The target is a Cellulomonas protein containing a translation elongation factor EFTu-like domain, and the sequence used here may represent just one domain.

Target sequence: MGLFSRRTVDLQPQQPFTFVVEDLFTITAVGHVLTGRVTSGVMTRGQSAELRLPGGARPVTIRRIESRRRKQEQVLAGAEAGVVLDGFGSDDVPTKPGGDHRVIDSAALRGVELIGH

Starting binder, a 94-residue minibinder: NEEEEEEIESFLFWIMWYLNRIVREVEDRMEERGVPEEEVEAFEDFGEKMSEYIQENGEELSKMSDEEIAEAIMEALGEEKFRRFMDIVEELLQ

Modelled complex:
């Protein structure tokens, strides 16, 4: 049965990439989502990367990629994507005052780079 | 099951991303125009209520059309408040 050839699941090898963060929001059932754009290379789910936060770079792993309304295994340069990262948790989410409580400061990480080697 | 959970999660991913982008763009426009901070906070607060409602009802909403989702939000959170929110969006994101 040629219809089940291995080519239907081939992915590019993991490659270096840069993803620039534009926004942040949280989905309770999914996690913290960083949205932005891949500016170079190939971003792959499961890839180890470095998140270059203002307080210092830290290791993360790409747990999930969404692009064009679908879960993706890879996203190429030029594409907009949302990512969920292992290694970025609730303590990393910037907040600001919002009346008598704190709210997510969704623009605080704008320009932060996620770098895969 | 995992397939059903993934479909609901992708729906939540998309609709929350869309809502967040709208709210962000409107807030940027409000700041450019010098809109009073109290009005910006009120707009943001309703966006948060929509976010909470959507996440609490994701499975049900994932089976609806865009029009049905809007109707559900209006019924849950108030038609006048929803219309005001959308009027602001339309005015500032022309």
């Amino acid at each position: 049965m040629g219809l089940f050839s291995r080519r239907t699941v081939d992915l590019q090898p993991q490659q270096p990439f840069t993803f620039v963060v534009e926004d942040l929001f949280t989905i309770t059932a999914v996690g913290h989502v960083l949205t932005g754009r891949v500016t170079s290379g190939v971003m792959t789910r499961g890839q180890s990367a470095e998140l270059r936060l203002p307080g210092g770079a830290r290791p993360v792993t790409i747990r999930r990629i969404e692009s064009r309304r679908r879960k993706q295994e890879q996203v190429l340069a030029g594409a907009e994507a949302g990512v969920v990262l292992d290694g970025f948790g609730s303590d990393d989410v910037p907040t600001k005052p919002g009346g008598d409580h704190r709210v997510i400061d969704s623009a605080a990480l704008r320009g932060v780079e996620l770098i895969g080697h | 099951n995992e397939e059903e959970e993934e479909e609901i999660e992708s729906f939540l991913f998309w609709i929350m991303w869309y809502l967040n982008r709208i709210v962000r763009e409107v807030e940027d426009r409000m700041e450019e125009r010098g809109v009073p901070e109290e009005e910006v906070e009120a707009f943001e607060d309703f966006g948060e209520k929509m976010s909470e409602y959507i996440q609490e009802n994701g499975e049900e909403l994932s089976k609806m059309s865009d029009e049905e989702i809007a109707e559900a939000i209006m019924e849950a959170l108030g038609e006048e408040k929803f219309r005001r929110f959308m009027d602001i969006v339309e005015e500032l994101l022309q």

The target's site lies mostly on strands, where Phe25, Ile27, Val30 and Val33 offer a hydrophobic surface. Around it are the acidic Glu22, Asp23, Glu66 and Glu80 and the basic Arg64, Arg69, Lys71 and Arg110. The binder lays its first helix across this site, with a little help from its second.

All structures and effects on binding described here come from computation, not experiment. Each step mutates the parent sequence, meaning the best binder so far, and is compared with it.

Q: Binder Ser10 hydrogen-bonds to target Glu66, Met16 rests on target Phe25 and Ile27, and Asn20 touches target Phe25 while hydrogen-bonding to Asp23. What does S10A+M16I+N20V do?

A: Predicted binding is reduced, and the parent stays. Ile16 and Val20 keep the hydrophobic contacts, but both hydrogen bonds disappear. Their loss may contribute, as may placing two beta-branched residues, which suit helices poorly, a turn apart.

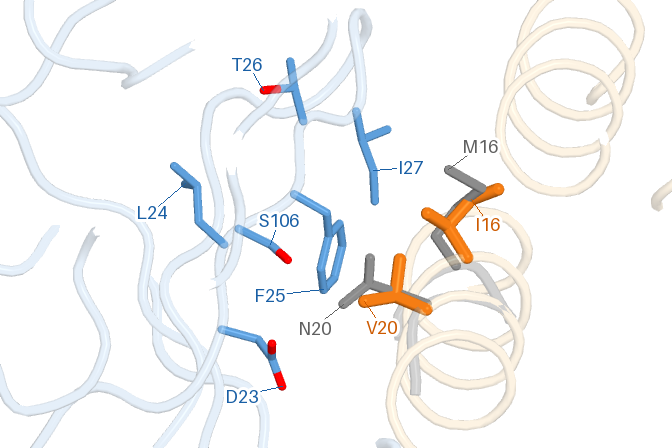
N20V and M16I near target Asp23, Phe25 and Ile27, with old side chains gray, new ones orange and target residues blue. The close-ups each come from a single predicted structure, whose polar contacts are dashed; only those that persist from model to model count as bonds in the text.

Q: Binder Arg21 and Arg24 form salt bridges with target Glu80 and Asp23, respectively, while Glu41 grazes target Gly99. How does R21K+R24Y+E41Q fare?

A: The modelled interaction gets weaker. Lys21 preserves its salt bridge, and Gln41 touches target Gly98. Tyr24 lies against target Ala107 and Arg110, hydrogen-bonding to the latter, but leaves Asp23. An aromatic ring may be a poor fit at this charged edge.

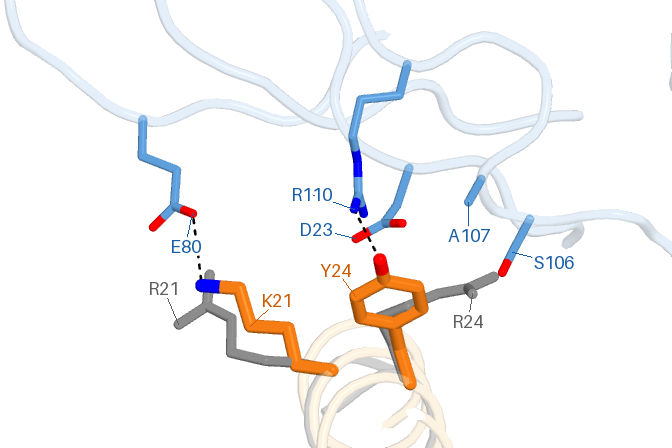
R24Y and R21K with target Asp23, Glu80, Ala107 and Arg110.

Q: Binder Glu9 touches target Val30 and pairs with Arg64, Trp14 leans on target Arg69, and Trp17 covers target Phe25, Thr35 and Glu80 through Gly82. What follows from E9F+W14F+W17M?

A: A predicted loss. Phe9 meets target Ala29 and Val30, Phe14 stays on Arg69, and Met17 retains most of tryptophan's partners. Giving up the salt bridge at position 9 is one possible cost, although binder Glu6 now pairs with target Arg64.

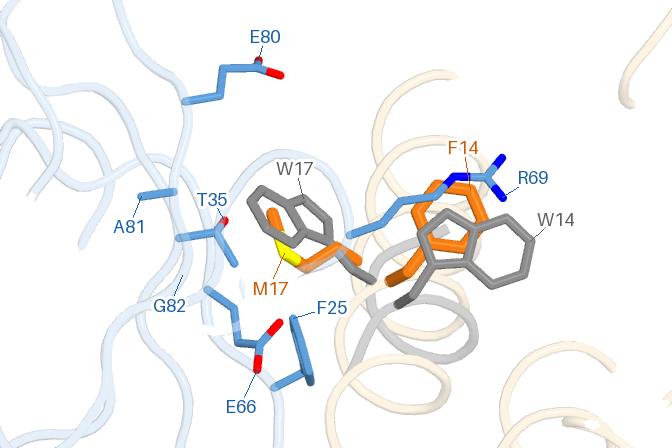
W17M and W14F with target Phe25, Thr35, Arg69 and Glu80.

Q: Binder Ile8 has no lasting contact with the target, whereas Ser10 bonds to target Glu66. What is the effect of I8V+S10H?

A: It is predicted to diminish binding. His10 keeps the hydrogen bond and also reaches target Lys71, while Val8 stays off the interface. The contacts alone do not explain the loss.

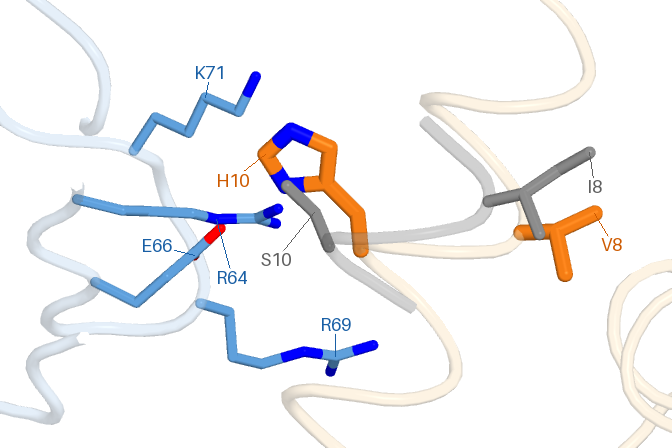
S10H and I8V with target Arg64, Glu66, Arg69 and Lys71.

Q: S10H+W17M alters the binder serine facing target Glu66 and the tryptophan over target Phe25 and Thr35. How does the pair compare with the parent?

A: Predicted binding is reduced. His10 retains the bond and touches target Arg70 and Lys71, and Met17 covers the same residues as tryptophan. However, binder Phe13 loses target Gly82, Met16 loses target Ile27, and Asn20 no longer bonds to target Asp23, suggesting that the helix sits a little differently.

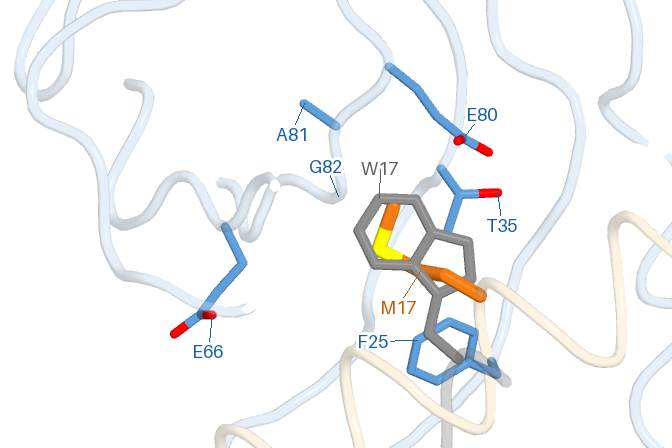
W17M with target Phe25, Thr35, Glu80, Ala81 and Gly82.

Q: Binder Met16 contacts target Phe25 and Ile27, Arg24 engages target Asp23 and Ser106, and Glu48 skims target His101 and Val103. What happens with M16L+R24L+E48D?

A: The combination is predicted to destabilize the complex. Leu16 keeps methionine's partners, and Asp48 remains peripheral. Leu24 touches target Asp23 and Ser106 but can form neither a salt bridge nor a side-chain hydrogen bond, so it may leave these polar groups unsatisfied.

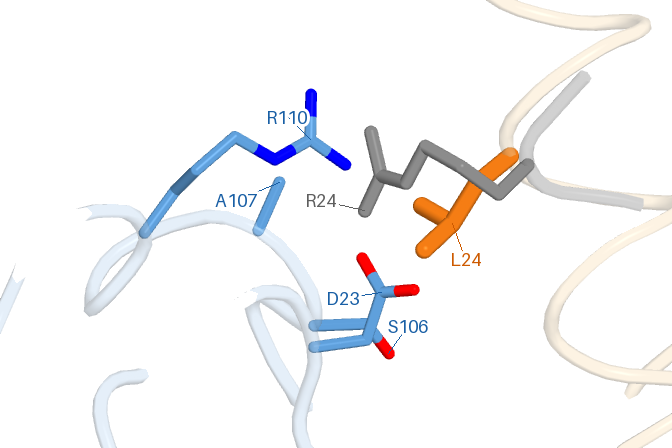
R24L with target Asp23, Ser106, Ala107 and Arg110.

Q: Consider again binder Ser10 at target Glu66, Met16 at target Phe25 and Ile27, and Asn20 at target Asp23 and Phe25. What about S10K+M16V+N20I?

A: The predicted loss is large. Lys10 finds no stable partner, Val16 falls short of target Ile27, and Ile20 touches target Asp23 without hydrogen bonding. Binder Glu6 also loses its salt bridge to target Lys71. A long, positive side chain near the target's basic loop could be unfavorable, though the mutations cannot be separated.

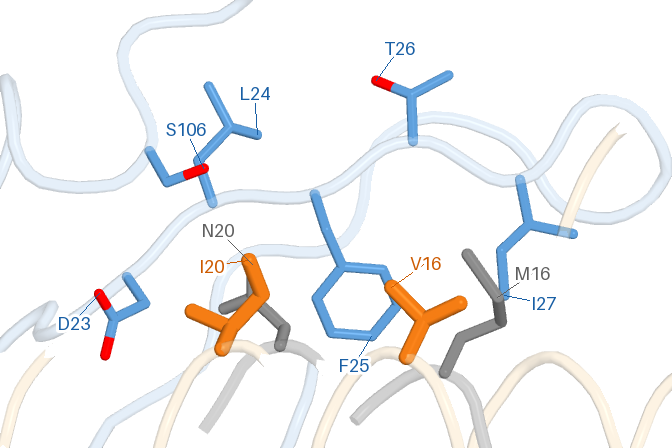
N20I and M16V with target Asp23, Phe25 and Ile27.

Q: Binder Trp14 lies against target Arg69, and Glu48 only brushes target His101 and Val103. Does W14Y+E48I make a difference?

A: Predicted binding is essentially unchanged, so the parent is retained. Tyr14 still rests on target Arg69, and Ile48 settles against target Val103. A smaller aromatic ring apparently suffices beside the arginine, and the added hydrophobic contact brings no evident benefit.

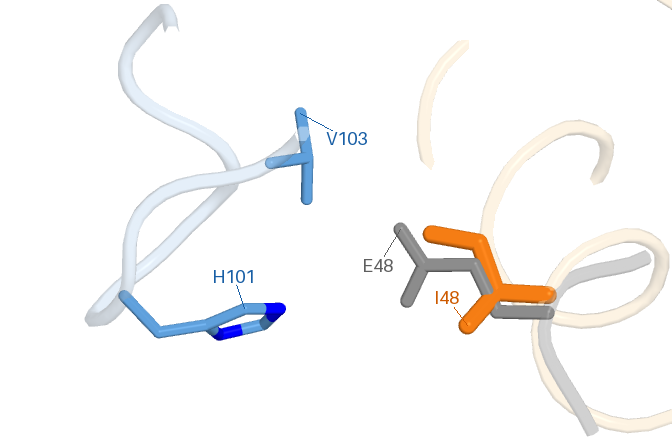
E48I with target His101 and Val103.

Q: Binder Ser10 bonds to target Glu66, while Glu44 sits at the fringe of target Lys96 and Val103. What does S10G+E44Q do?

A: The modelled interaction stays about as strong. Gly10 just grazes target Arg64, and Gln44 just grazes Lys96. The serine's hydrogen bond therefore seems dispensable, and its absence alone is unlikely to explain the earlier losses.

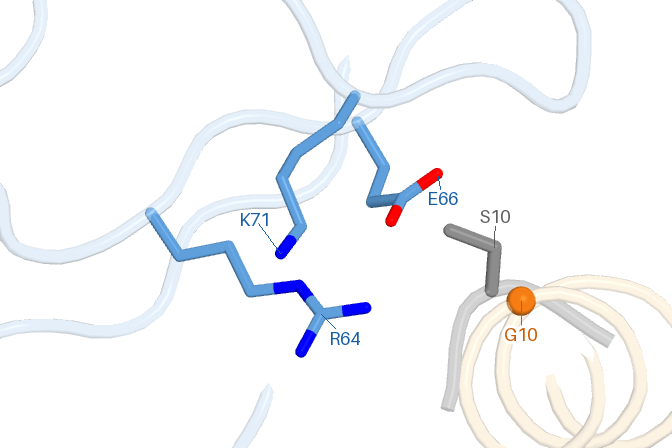
S10G with target Arg64, Glu66 and Lys71.

Q: Binder Phe13 sits among target Ile27, Val30, Val33, Arg64, Glu66, Gly82 and Val84. Trp14 touches target Arg69, and Trp17 spans target Phe25 to Glu80. How does F13I+W14Y+W17Y fare?

A: Predicted binding is improved, and this becomes the parent sequence. Ile13 keeps target Ile27, Val30, Val33 and Glu66, Tyr14 keeps Arg69, and Tyr17 rests on Phe25 and Thr35 while hydrogen-bonding to Glu80. Binder Phe11 and the backbone of Ser62 now engage target Arg69. Binder Gln55 trades its bonds with target Thr28 for one to the Thr26 backbone, and Asn20 loses its bond to target Asp23. Smaller side chains may let the helix seat better, but no single mutation can take the credit.

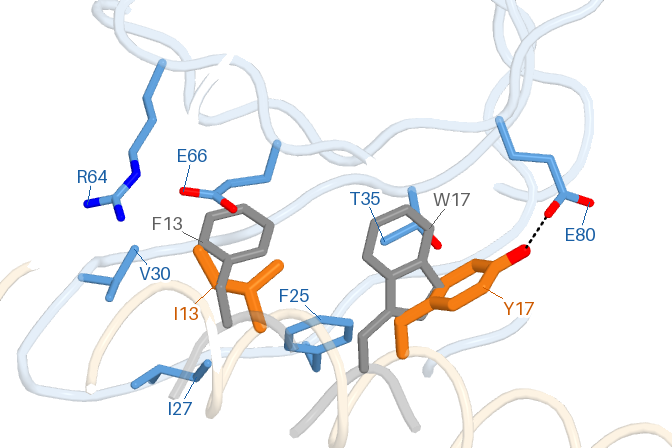
F13I and W17Y with target Phe25, Ile27, Val30, Thr35, Glu66 and Glu80.

Q: In this parent, binder Tyr17 bonds to target Glu80, and both it and Asn20 touch target Phe25. What follows from Y17M+N20A?

A: The pair is predicted to boost binding, and both mutations are carried forward. Met17 gives up the hydrogen bond but stretches over target Phe25, Thr35, Glu80, Ala81 and Gly82. Ala20 meets target Asp23, and binder Arg24 gains a salt bridge to target Glu22. Methionine's flexibility and alanine's small size and helix preference may improve the fit. Met17 appeared in two predicted losses earlier, so its value may depend on its neighbors.

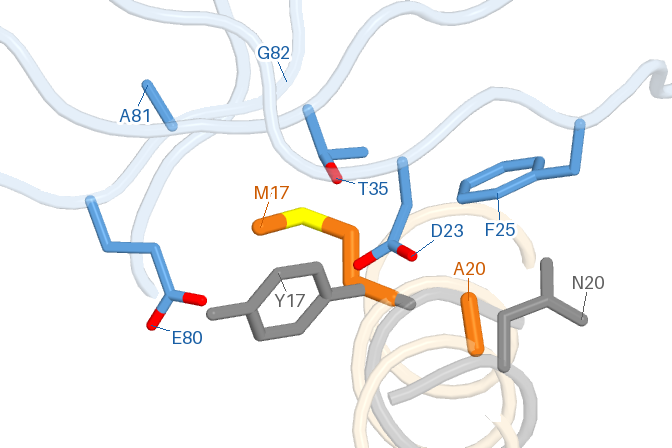
Y17M and N20A with target Asp23, Phe25, Thr35, Glu80, Ala81 and Gly82.

Q: Binder Glu9 pairs with target Arg64 beside Val30, and Arg24 now bridges target Glu22 and Asp23, close to Arg110. What is the effect of E9D+R24Y?

A: The modelled interaction gets much weaker. Asp9 keeps glutamate's contacts, but Tyr24 touches only target Arg110. Binder Ala20 leaves target Asp23, and binder Asp28 loses a salt bridge to target Arg110. Tyrosine probably disturbs this polar network, though the shorter acid at position 9 may also contribute.

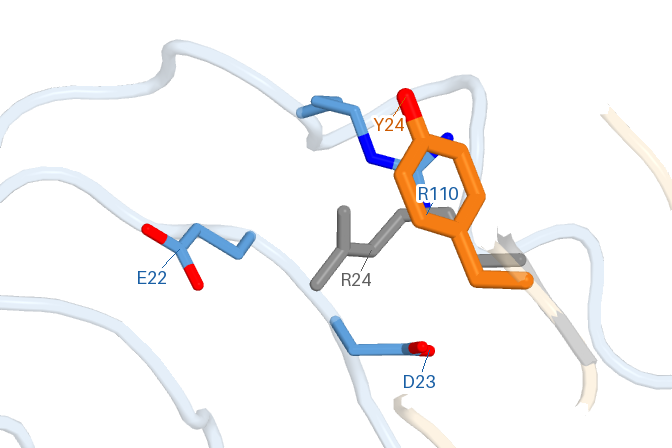
R24Y with target Glu22, Asp23 and Arg110.

Q: Binder Ser10 bonds to target Glu66, and Ile13 touches target Val30, Val33 and Glu66. What happens with S10H+I13F?

A: A predicted loss results. His10 keeps its bond, adds one to the target's Arg69 backbone and touches Arg70, while Phe13 also reaches target Ile27, Arg64 and Val84. Yet binder Phe11 leaves target Arg69, and Gln55 leaves target Thr26 and Ile27. The larger side chains may gain local contacts at the expense of the overall fit.

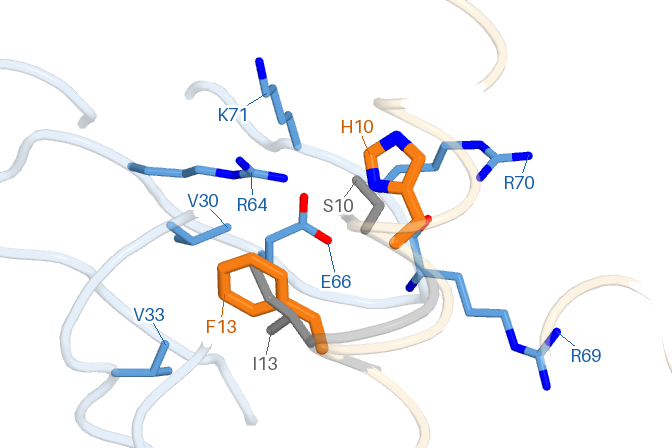
I13F and S10H with target Val30, Val33, Arg64, Glu66, Arg69 and Arg70.

Q: Binder Met16 rests on target Phe25, and Glu48 is at the margin of target His101 and Val103. How does M16G+E48I compare?

A: Predicted binding is about the same, and the parent stays. Gly16 hardly reaches target Phe25, Ile48 meets target Val103, and binder Ile13 picks up target Ile27. The methionine seems nonessential, unless these new contacts offset its removal.

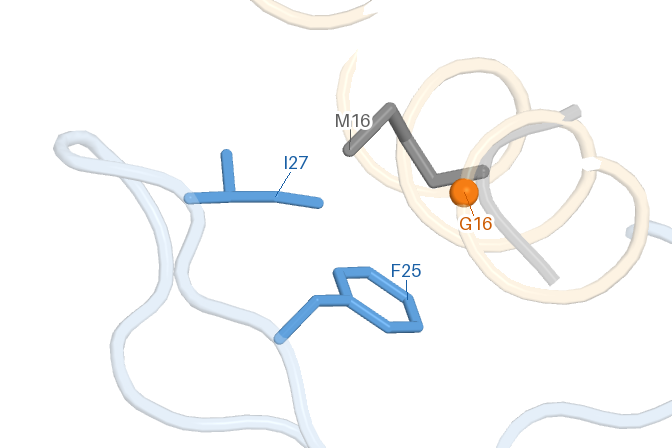
M16G with target Phe25 and Ile27.

Q: S10H+I13F+E41Q changes binder Ser10 at target Glu66, Ile13 at target Val30 and Val33, and Glu41, which has no steady partner. What is the result?

A: It is predicted to destabilize the complex. His10 and Phe13 make the same contacts as when mutated without E41Q, and Gln41 stays clear of the target. Binder Phe11 and Ser62 both lose target Arg69, again suggesting that added bulk unsettles the fit near this loop.

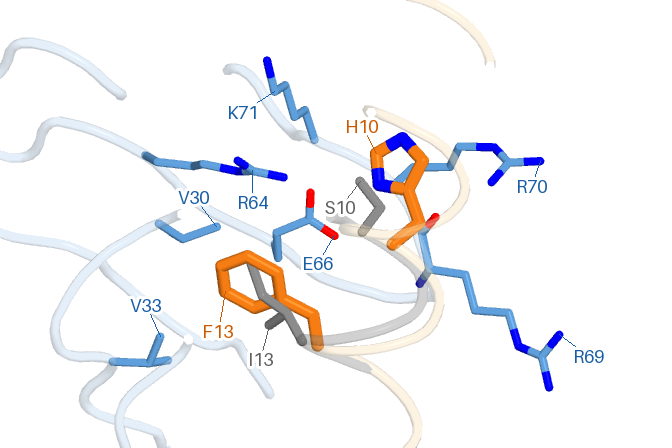
I13F and S10H with target Val30, Val33, Glu66, Arg69, Arg70 and Lys71.

Q: Binder Glu6 forms a salt bridge with target Lys71, and Phe11 leans on target Arg69. What does E6M+F11L do?

A: Predicted binding is sharply reduced. Met6 touches target Lys71 without a complementary charge, and Leu11 scarcely reaches Arg69. The target's basic loop probably favors an acid and an aromatic ring here, though their separate contributions are unknown.

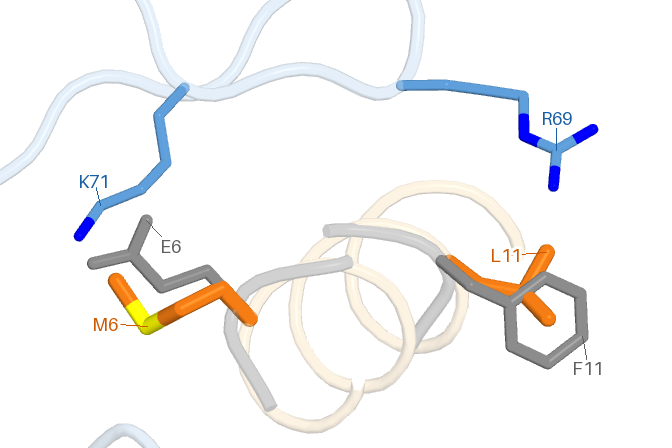
E6M and F11L with target Arg69 and Lys71.

Q: Binder Ile13 contacts target Val30, Val33 and Glu66, while Glu44 now pairs with target Lys96. How does I13Q+E44W fare?

A: It is predicted to diminish binding greatly. The binder cannot be placed reliably, so its new contacts are unknown. A polar amide on the hydrophobic patch is a plausible cause, but the bulky tryptophan could also interfere.

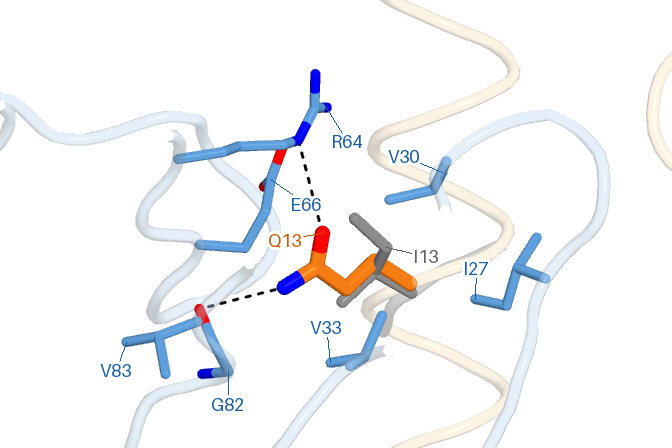
I13Q with target Ile27, Val30, Val33, Arg64 and Glu66.

Q: Binder Ala20 touches target Asp23, Arg24 bridges target Glu22 and Asp23, and Glu44 pairs with target Lys96. What follows from A20V+R24Q+E44G?

A: Predicted binding is roughly unchanged, and the parent is kept. Val20 touches target Asp23 and Phe25, Gln24 hydrogen-bonds to target Ser106 and rests on Ala107, and Gly44 makes no lasting contact. The salt bridges thus seem replaceable. Glutamine may compensate by remaining polar while avoiding arginine's repulsion from target Arg110.

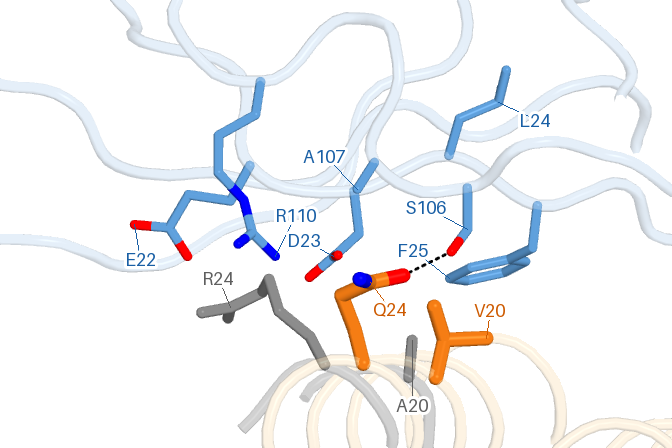
R24Q and A20V with target Glu22, Asp23, Phe25, Ser106, Ala107 and Arg110.

The best design overall combines F13I+W14Y+W17Y with the subsequent Y17M+N20A, differing from the start by F13I+W14Y+W17M+N20A. Its predicted binding is greatly improved, and its interface is modelled with confidence.

Final sequence: NEEEEEEIESFLIYIMMYLARIVREVEDRMEERGVPEEEVEAFEDFGEKMSEYIQENGEELSKMSDEEIAEAIMEALGEEKFRRFMDIVEELLQ

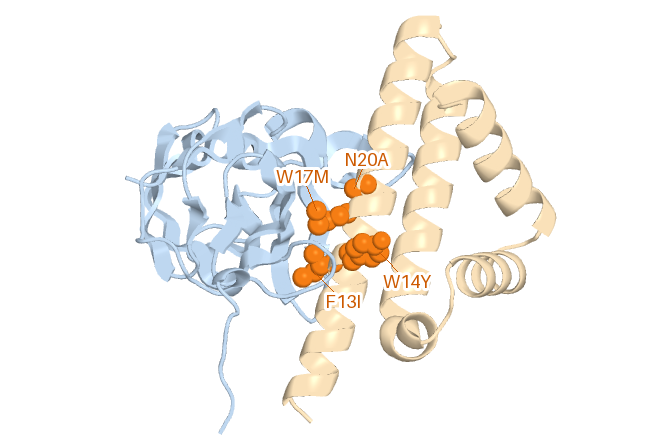
The whole final complex, with the target pale blue, the binder pale orange and side chains that differ from the start as orange spheres.

The predictions favor a binder helix with moderately sized hydrophobic side chains at its center: Ile13 on target Val30 and Val33, and Met17 across target Phe25, Thr35 and Glu80 through Gly82, accompanied by a small residue such as Ala20. Binder Phe11 and Tyr14 supply aromatic rings for target Arg69. Around this core, the favored design matches charges, with binder Glu6, Glu9, Arg21 and Asp28 facing target Lys71, Arg64, Glu80 and Arg110, respectively. Binder position 24 appears to need a polar, flexible side chain, either arginine or glutamine, and position 10 does best with serine or glycine. Positions 16, 44 and 48 tolerate some substantial changes.

The predictions argue against histidine or lysine at binder position 10, a polar residue at 13, tyrosine or leucine at 24, and removing the acid at 6 together with the ring at 11. Because these mutations were all made in combinations, each preference is an inference, but together they suggest that fit matters more here than simply touching more of the target.